Engineer: What is the target?

Analyst: An AcrIIA9 family Cas9 inhibitor from Lachnospiraceae, or possibly one domain of it.

Engineer: The target sequence is: MYDIFGNMDSIEEINACAAGLLQEGDGERILELAEENGIPEVFAQDLIEGRSTKLTDCMNAAIGKLDVEAAGYKNNQIPVEPILDYLKSQCIDEHFAVCVRRRTRSVDECMELIEDKCKKIQKDTGKHYVADMTVFEWARDYFLEA

The starting design, a 78-residue minibinder, is: DTEEEVLEKVSKILSEENLKKFKQLTKWMIKNIKSIRDEAIFYIMMSKFLNHFDLTDEQKEKIIELLFKLWKFYQKNR

Computed backbone of the complex, before any changes:
Amino acid sequence: MYDIFGNMDSIEEINACAAGLLQEGDGERILELAEENGIPEVFAQDLIEGRSTKLTDCMNAAIGKLDVEAAGYKNNQIPVEPILDYLKSQCIDEHFAVCVRRRTRSVDECMELIEDKCKKIQKDTGKHYVADMTVFEWARDYFLEA
Amino acid sequence: DTEEEVLEKVSKILSEENLKKFKQLTKWMIKNIKSIRDEAIFYIMMSKFLNHFDLTDEQKEKIIELLFKLWKFYQKNR
Repeated sequence: MYDIFGNMDSIEEINACAAGLLQEGDGERILELAEENGIPEVFAQDLIEGRSTKLTDCMNAAIGKLDVEAAGYKNNQIPVEPILDYLKSQCIDEHFAVCVRRRTRSVDECMELIEDKCKKIQKDTGKHYVADMTVFEWARDYFLEA
Repeated sequence: DTEEEVLEKVSKILSEENLKKFKQLTKWMIKNIKSIRDEAIFYIMMSKFLNHFDLTDEQKEKIIELLFKLWKFYQKNR
């Protein structure tokens, strides 16, 4: 994951990389950049063919990161899909979307945090489940923390 | 099939150029529509997605309402 271009920390880095590749006429590398970051191929084609001026925006880049990282996630005790769905819906908020793209945050770490919190509650209270919205708030807070 | 009916109606609103792009994005769009749980978030997210198409405000509004039918269908079948 992130093998060709590395883990990028912002859409500014992604779009700057795409602009440099475009200036070099390297459309194939732009397609690889989009794929590595979970950006639909058609948006890369738009950039290559001059129909757009940038590869991605905050919301789509955040959704793309969540999708790419969730695809590599090993299924443990907690299903990733409901949490991913919630996080993607939150990407309409530009601040949250920017926070999601930070390379210091990952779906793997988010899921580990949630699992640890669930285990602690079970140990401390004996409760067998946690409300969905509590889990979703933990996931959101993880990505928002500095 | 509600999905097929909605997508057919959307295709009739779009120019030939926008239709090609929409078809390439259909799978991705449906995946993201299915993920949304909140109606207000649905409208905001779809509006932002449709900014990638060169649409009039009227076209955008018509397409969002069709996708809302599809979204309601997915919520009912959850």

Where does it sit?

Analyst: On a mostly helical surface. The binder's second helix covers the target's P40, V42 and F43, and its third lies against target M59, I63, S89 and I92. The target's D46, D67 and D85 pair with basic binder side chains. Every structure and every shift in binding here comes from computation, with no measurement to confirm it.

Engineer: Is there any binding benefit from L25R+R37S?

Analyst: None; it's a large predicted liability. The binder's L25, in helix 2, rests on target P40, V42 and F43, and its loop residue R37 forms a salt bridge with target D85. The mutant has no reliable placement, plausibly because it pushes charge into a greasy patch while removing an ion pair.

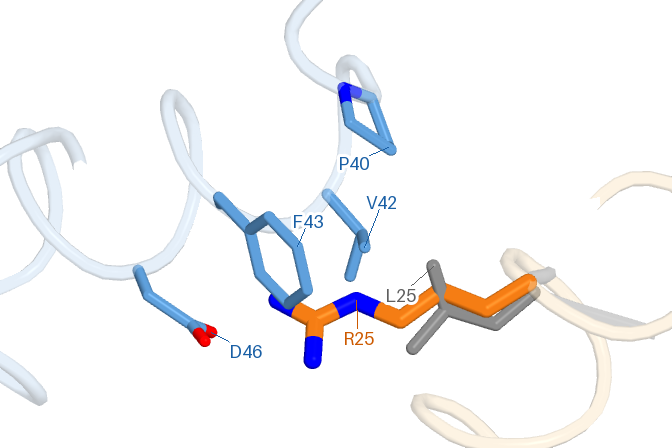
L25R overlaid on the earlier pose near P40, V42, F43 and D46, with old side chains gray, new ones orange and target residues blue. The close-ups each come from a single predicted structure, whose polar contacts are dashed; a bond that most other predictions lack is treated as absent in the text.

Engineer: Would M45I+F49Y be a gain or a loss for binding?

Analyst: A heavy predicted loss, with no convincing complex. In helix 3, M45 touches target M59, S89 and I92, and F49 touches target M59 and I63. Branched isoleucine may fit poorly where methionine flexes, or tyrosine's hydroxyl may be unwelcome among nonpolar neighbours.

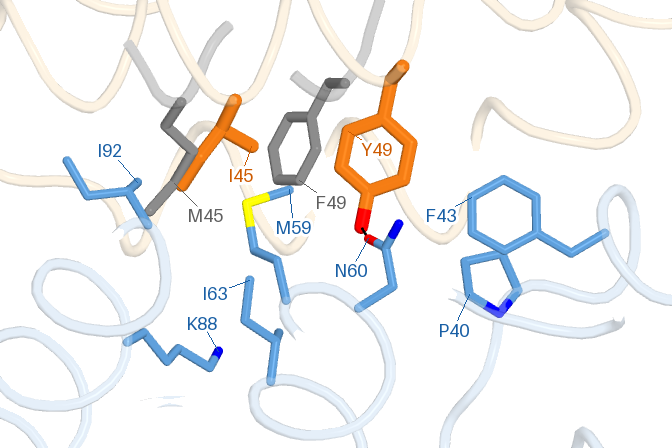
M45I+F49Y near target M59, I63 and I92.

Engineer: Is L25Y+H52Y predicted to bind weaker than the incumbent, or stronger?

Analyst: Much weaker, by prediction; the docking becomes uncertain. Binder L25 and H52 both lean on target F43, and H52 hydrogen-bonds to target N60. The larger rings may crowd that shared surface.

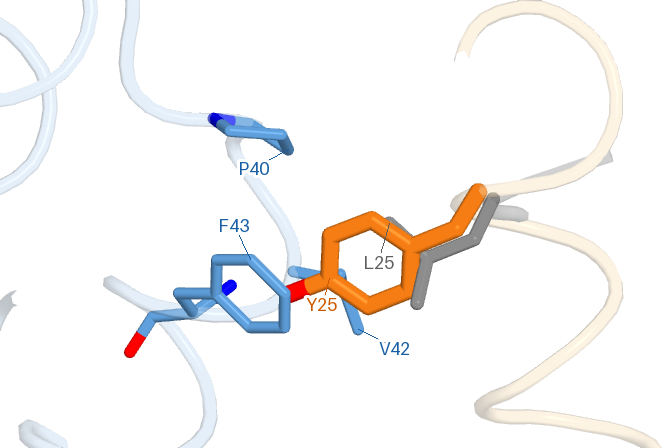
L25Y overlaid on the earlier pose beside target P40, V42 and F43.

Engineer: Is this expected to be a worse binder after I41V+K48H?

Analyst: No, it is predicted to bind better, and becomes the incumbent. In helix 3, valine keeps isoleucine's contacts with target S89 and I92. H48 still touches target M59, as lysine does, but adds hydrogen bonds to target D57 and N60. Binder M45 and F49 leave target M59, while M45 reaches target I63. The new hydrogen bonds may explain the gain, though neither replacement is tested alone.

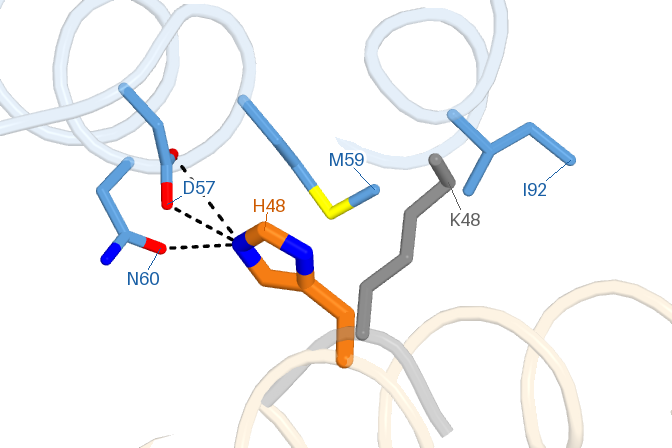
K48H among target D57, M59, N60 and I92.

Engineer: Is complex formation favoured or disfavoured by K21L+L25G?

Analyst: Strongly disfavoured in the prediction, which settles on no clear arrangement. In helix 2, K21 lies on target V42 and pairs with target D46. Leucine cannot make that salt bridge, and glycine at 25 leaves no side chain to cover the hydrophobic patch.

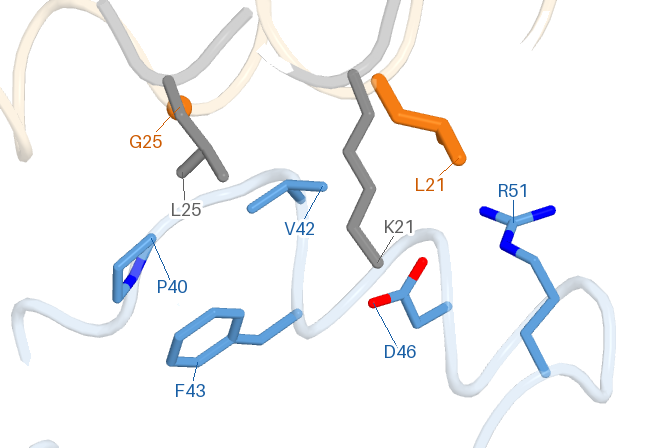
K21L+L25G near target P40, V42, F43 and D46.

Engineer: Does K31E+H52N bring any binding benefit?

Analyst: None. The predicted penalty is severe, and the binder's position is unresolved. Glutamate in helix 2 would face target D67 with like charge, where K31 makes a salt bridge. Asparagine can hydrogen-bond, but lacks the ring H52 sets against target F43.

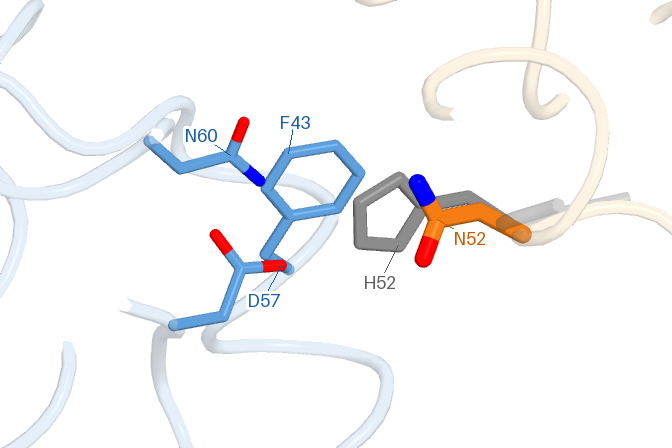
H52N overlaid on the earlier pose near target F43, D57 and N60.

Engineer: Is L25M+R37K a gain or a loss?

Analyst: A predicted loss. M25 keeps target V42 and F43 but misses P40, and K37 only grazes target D85 and S89, without arginine's salt bridge. Binder K21 also approaches the like-charged target R51, and binder M45 leaves target I63. Shape and reach seem to matter even when the chemistry is similar.

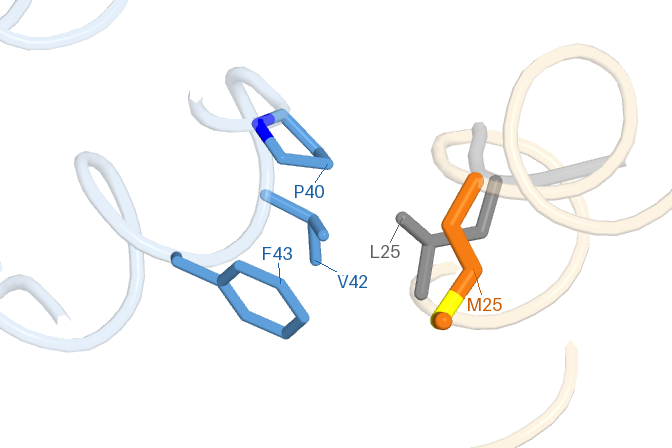
L25M beside target P40, V42 and F43.

Engineer: Is Q24G+M29L+N32R expected to bind weaker or stronger?

Analyst: Stronger, as modelled, and it takes over as incumbent. All three lie in helix 2. Position 32 trades a hydrogen bond to target K88 for one to target N60, and arginine's long chain also rests on target I63. G24 gives up glutamine's hydrogen bond to target Q45 and merely brushes V42; position 29 has no steady contact either way. Binder M45 and F49 lose target I63, and H48 loses target N60. R32 taking over those partners is a plausible, unisolated cause.

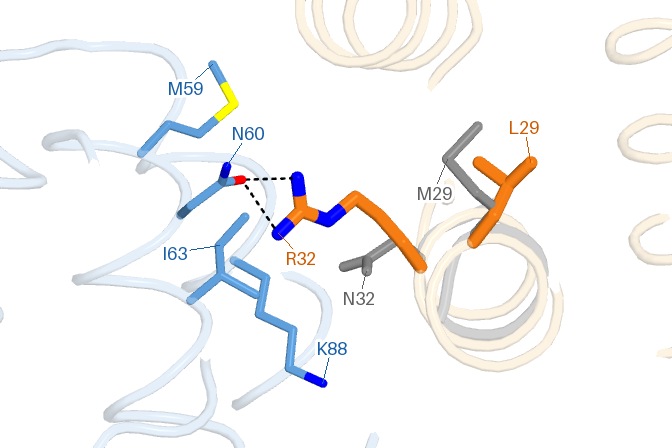
N32R and M29L near target M59, N60, I63 and K88.

Engineer: Is K31Y+V41S predicted to make it a worse binder?

Analyst: Yes, far worse by prediction, with no dependable binding geometry. Tyrosine cannot replace K31's charge opposite target D67, and serine offers less nonpolar surface than V41 to target S89 and I92.

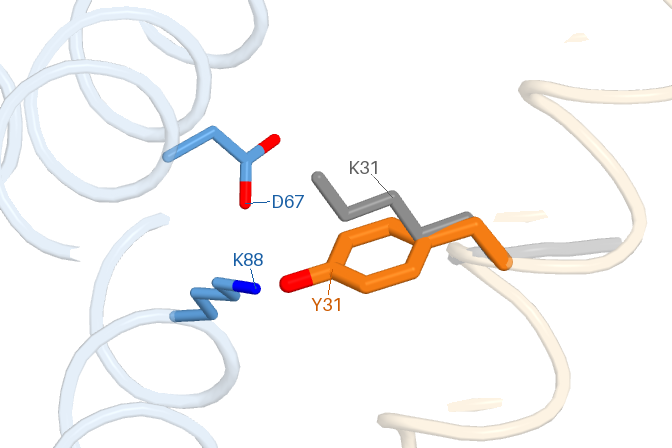
K31Y overlaid on the earlier pose near target D67 and K88.

Engineer: Is the complex favoured or disfavoured by V41I+I44V+M45Y?

Analyst: Heavily disfavoured, as computed, and no firm pose emerges. These helix 3 positions all meet target I92. Isoleucine at 41 is accommodated in the starting design, so the bulky tyrosine is a likelier suspect, though the combined repacking could be responsible.

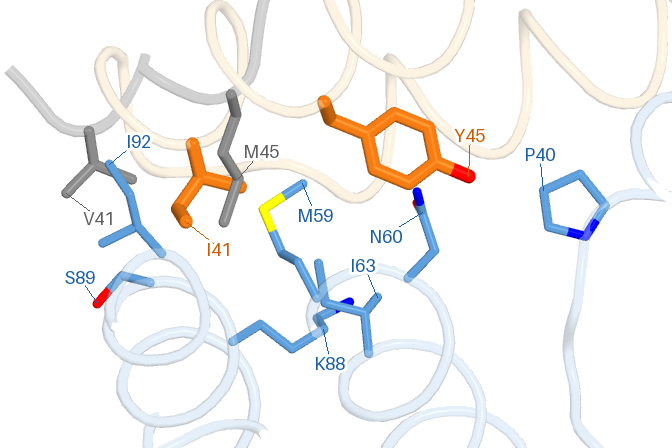
M45Y and V41I near target M59, I63, S89 and I92.

Engineer: Is there a benefit from R32G+H48R+R78K?

Analyst: None; it's a major predicted liability, leaving the placement in doubt. Glycine removes R32's hold on target N60 and I63 and may loosen the helix. Arginine may not reproduce H48's fit against target D57 and M59. The binder's terminal R78 only skims target D85, so it probably matters less.

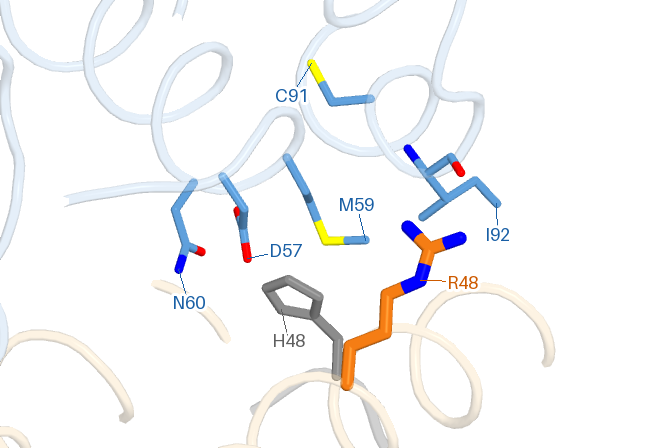
H48R overlaid on the earlier pose near target D57, M59 and N60.

Engineer: Would R32E+V41S+H52S be a gain or a loss?

Analyst: A large expected loss, without a credible docking. Both R32 and H52 hydrogen-bond to target N60. Glutamate cannot donate as arginine does, while the serines shrink the surfaces offered to target I92 and F43.

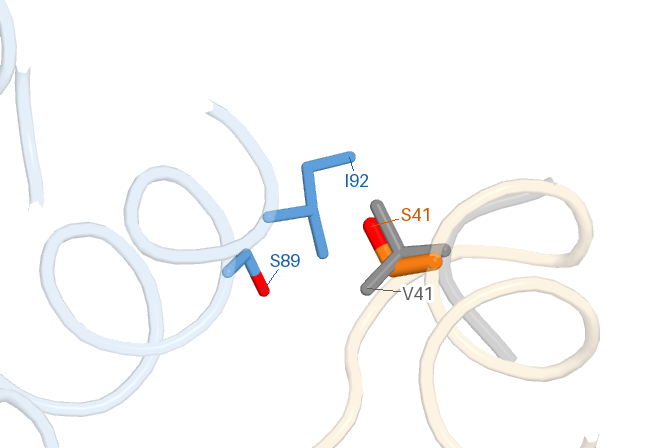
V41S overlaid on the earlier pose beside target S89 and I92.

Engineer: Is K21H+R32E+S35D predicted to bind weaker or stronger?

Analyst: Far weaker, as computed, and where it sits is unclear. Mostly neutral histidine is a poor substitute in K21's salt bridge with target D46, and R32's contacts are again at risk. S35, in helix 2, lightly touches target D85 and K88, so aspartate there might be repelled by D85.

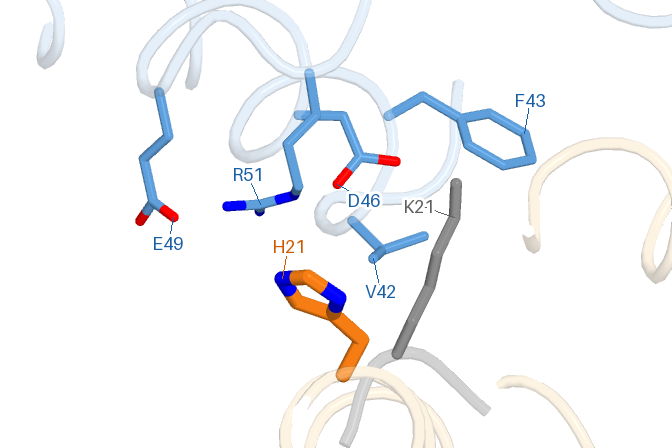
K21H near target V42, D46, E49 and R51.

Engineer: Is the modelled binding worse after S35A+R37Y?

Analyst: Yes, much worse in the prediction. A35 lies against target D85 and makes a backbone hydrogen bond to target S89. Y37 touches target D85, Y86 and F136, and binder M45 regains target M59. But R37's salt bridge disappears, which suggests that extra packing may not repay the lost charge pairing.

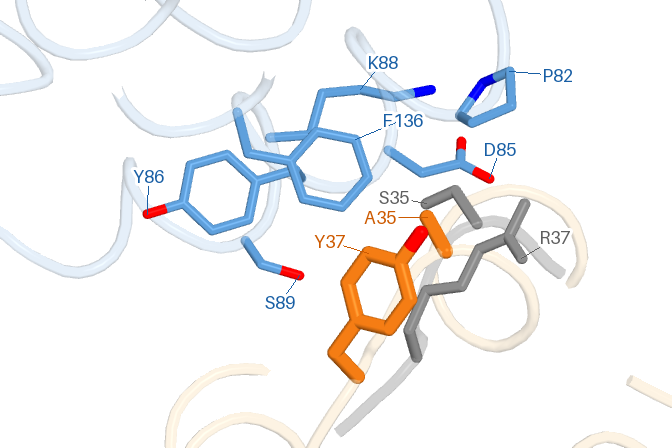
R37Y+S35A near target D85, Y86, S89 and F136.

Engineer: Does R32Y+R37L+M45V favour or disfavour the complex?

Analyst: It is predicted to disfavour it sharply, with no trustworthy pose. The mutant gives up the arginines serving target N60 and D85, and valine may be too short to match M45's reach to target S89 and I92.

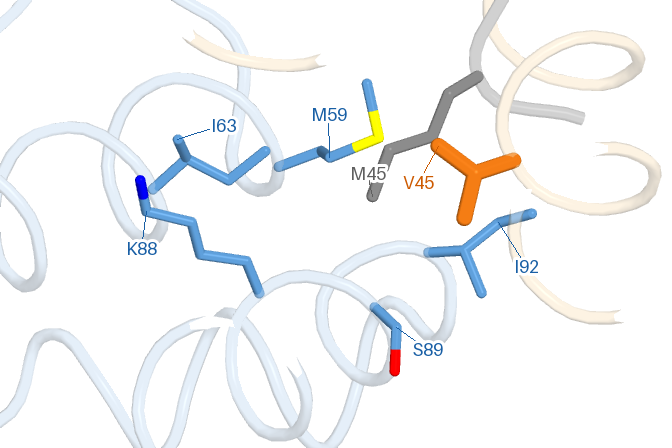
M45V near target M59, I63, S89 and I92.

Engineer: Any binding benefit from S35F+V41T?

Analyst: No predicted benefit, and no harm; the incumbent stays. F35 turns serine's light touch into packing on target I63, D85 and K88, with a backbone hydrogen bond to target S89. Threonine, shaped like valine, keeps target S89 and I92. Binder M45 regains target M59, but K31 loses its bridge to target D67. These effects may cancel.

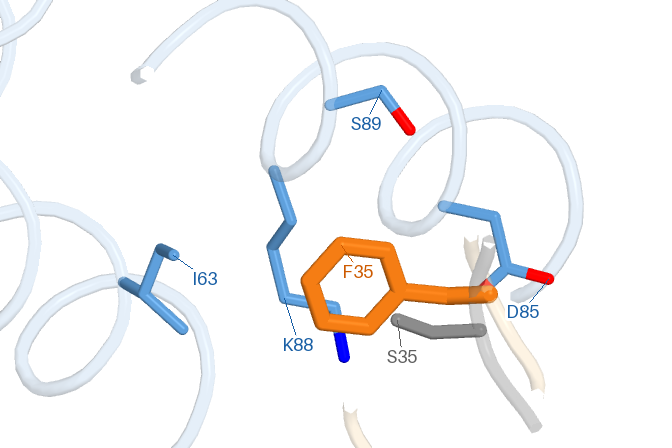
S35F among target I63, D85, K88 and S89.

Engineer: Is L25I+W28F a gain or a loss?

Analyst: A steep predicted loss, and the interface is no longer well defined. In helix 2, W28 spans target P40, F43 and N60, sharing the hydrophobic patch with L25. A smaller ring and different branching could leave gaps, although both residues stay nonpolar.

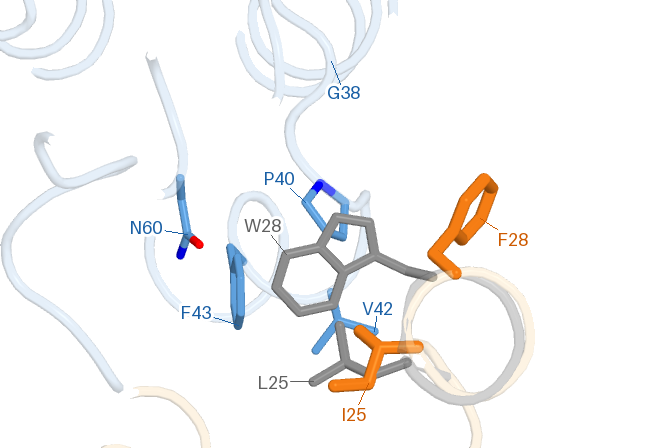
W28F+L25I overlaid on the earlier pose near target P40, V42, F43 and N60.

Engineer: Is K31R+I44V expected to bind weaker or stronger?

Analyst: Probably neither; the predictions are roughly equal, so it is not carried forward. R31 preserves the salt bridge to target D67, and V44 still meets target I92. Tolerating valine here also points toward M45Y in the earlier V41I+I44V+M45Y loss.

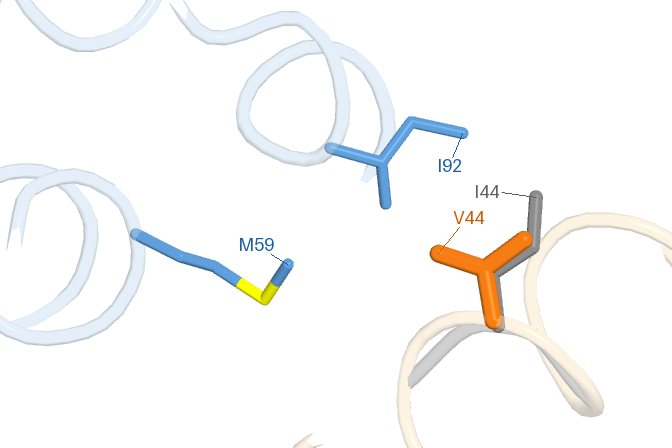
I44V beside target M59 and I92.

Engineer: Is it predicted to be a worse binder after V41Q+H48K+F68E?

Analyst: Yes, it is expected to bind far worse, with no assured placement. Glutamine puts a longer, polar chain against target S89 and I92, and returning to lysine may forfeit H48's hydrogen bond to target D57. Binder F68, in helix 4, has no steady target contact, so contacts cannot explain its part; a charge there might disturb the fold.

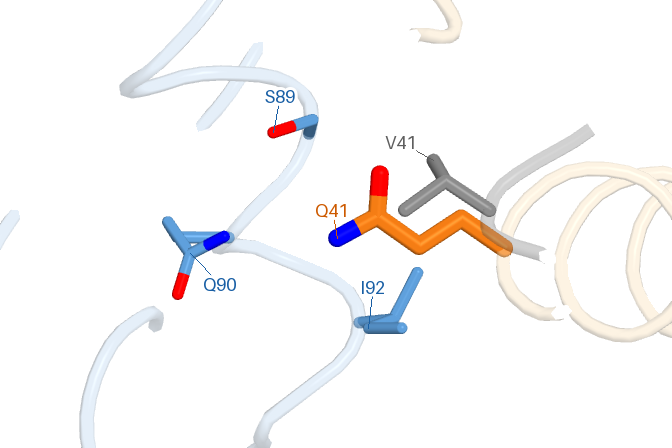
V41Q near target S89, Q90 and I92.

Engineer: Which design comes out best overall?

Analyst: The one carrying I41V+K48H and Q24G+M29L+N32R. It has a confidently modelled interface and is predicted to bind far better than the start. Its sequence is: DTEEEVLEKVSKILSEENLKKFKGLTKWLIKRIKSIRDEAVFYIMMSHFLNHFDLTDEQKEKIIELLFKLWKFYQKNR

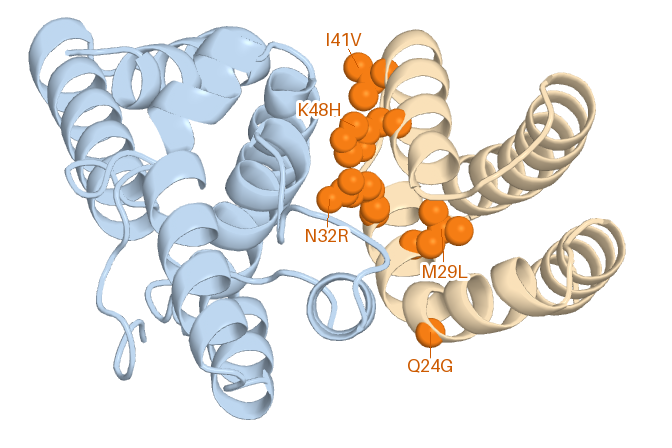
The final complex, with the target pale blue, the binder pale orange and side chains that differ from the start as orange spheres.

Engineer: So what does this target want from a binder?

Analyst: The predictions favour closely fitted nonpolar side chains bordered by positive charge. Binder L25 and W28 cover the target's patch around P40 and F43, while V41, I44 and M45 gather around target I92. Compact, branched residues suit 41 and 44, and flexible methionine suits 45. Binder K21, lysine or arginine at 31, and R37 pair with target D46, D67 and D85 respectively. Binder R32, H48 and H52 combine packing with hydrogen bonds, H48 to target D57 and the others to target N60.

The predictions argue against acidic residues at binder 31 and 32, serine or glutamine at 41, and replacing L25, R37, M45 or H52, even conservatively. Because every mutant combines replacements, these preferences for individual positions remain inferences.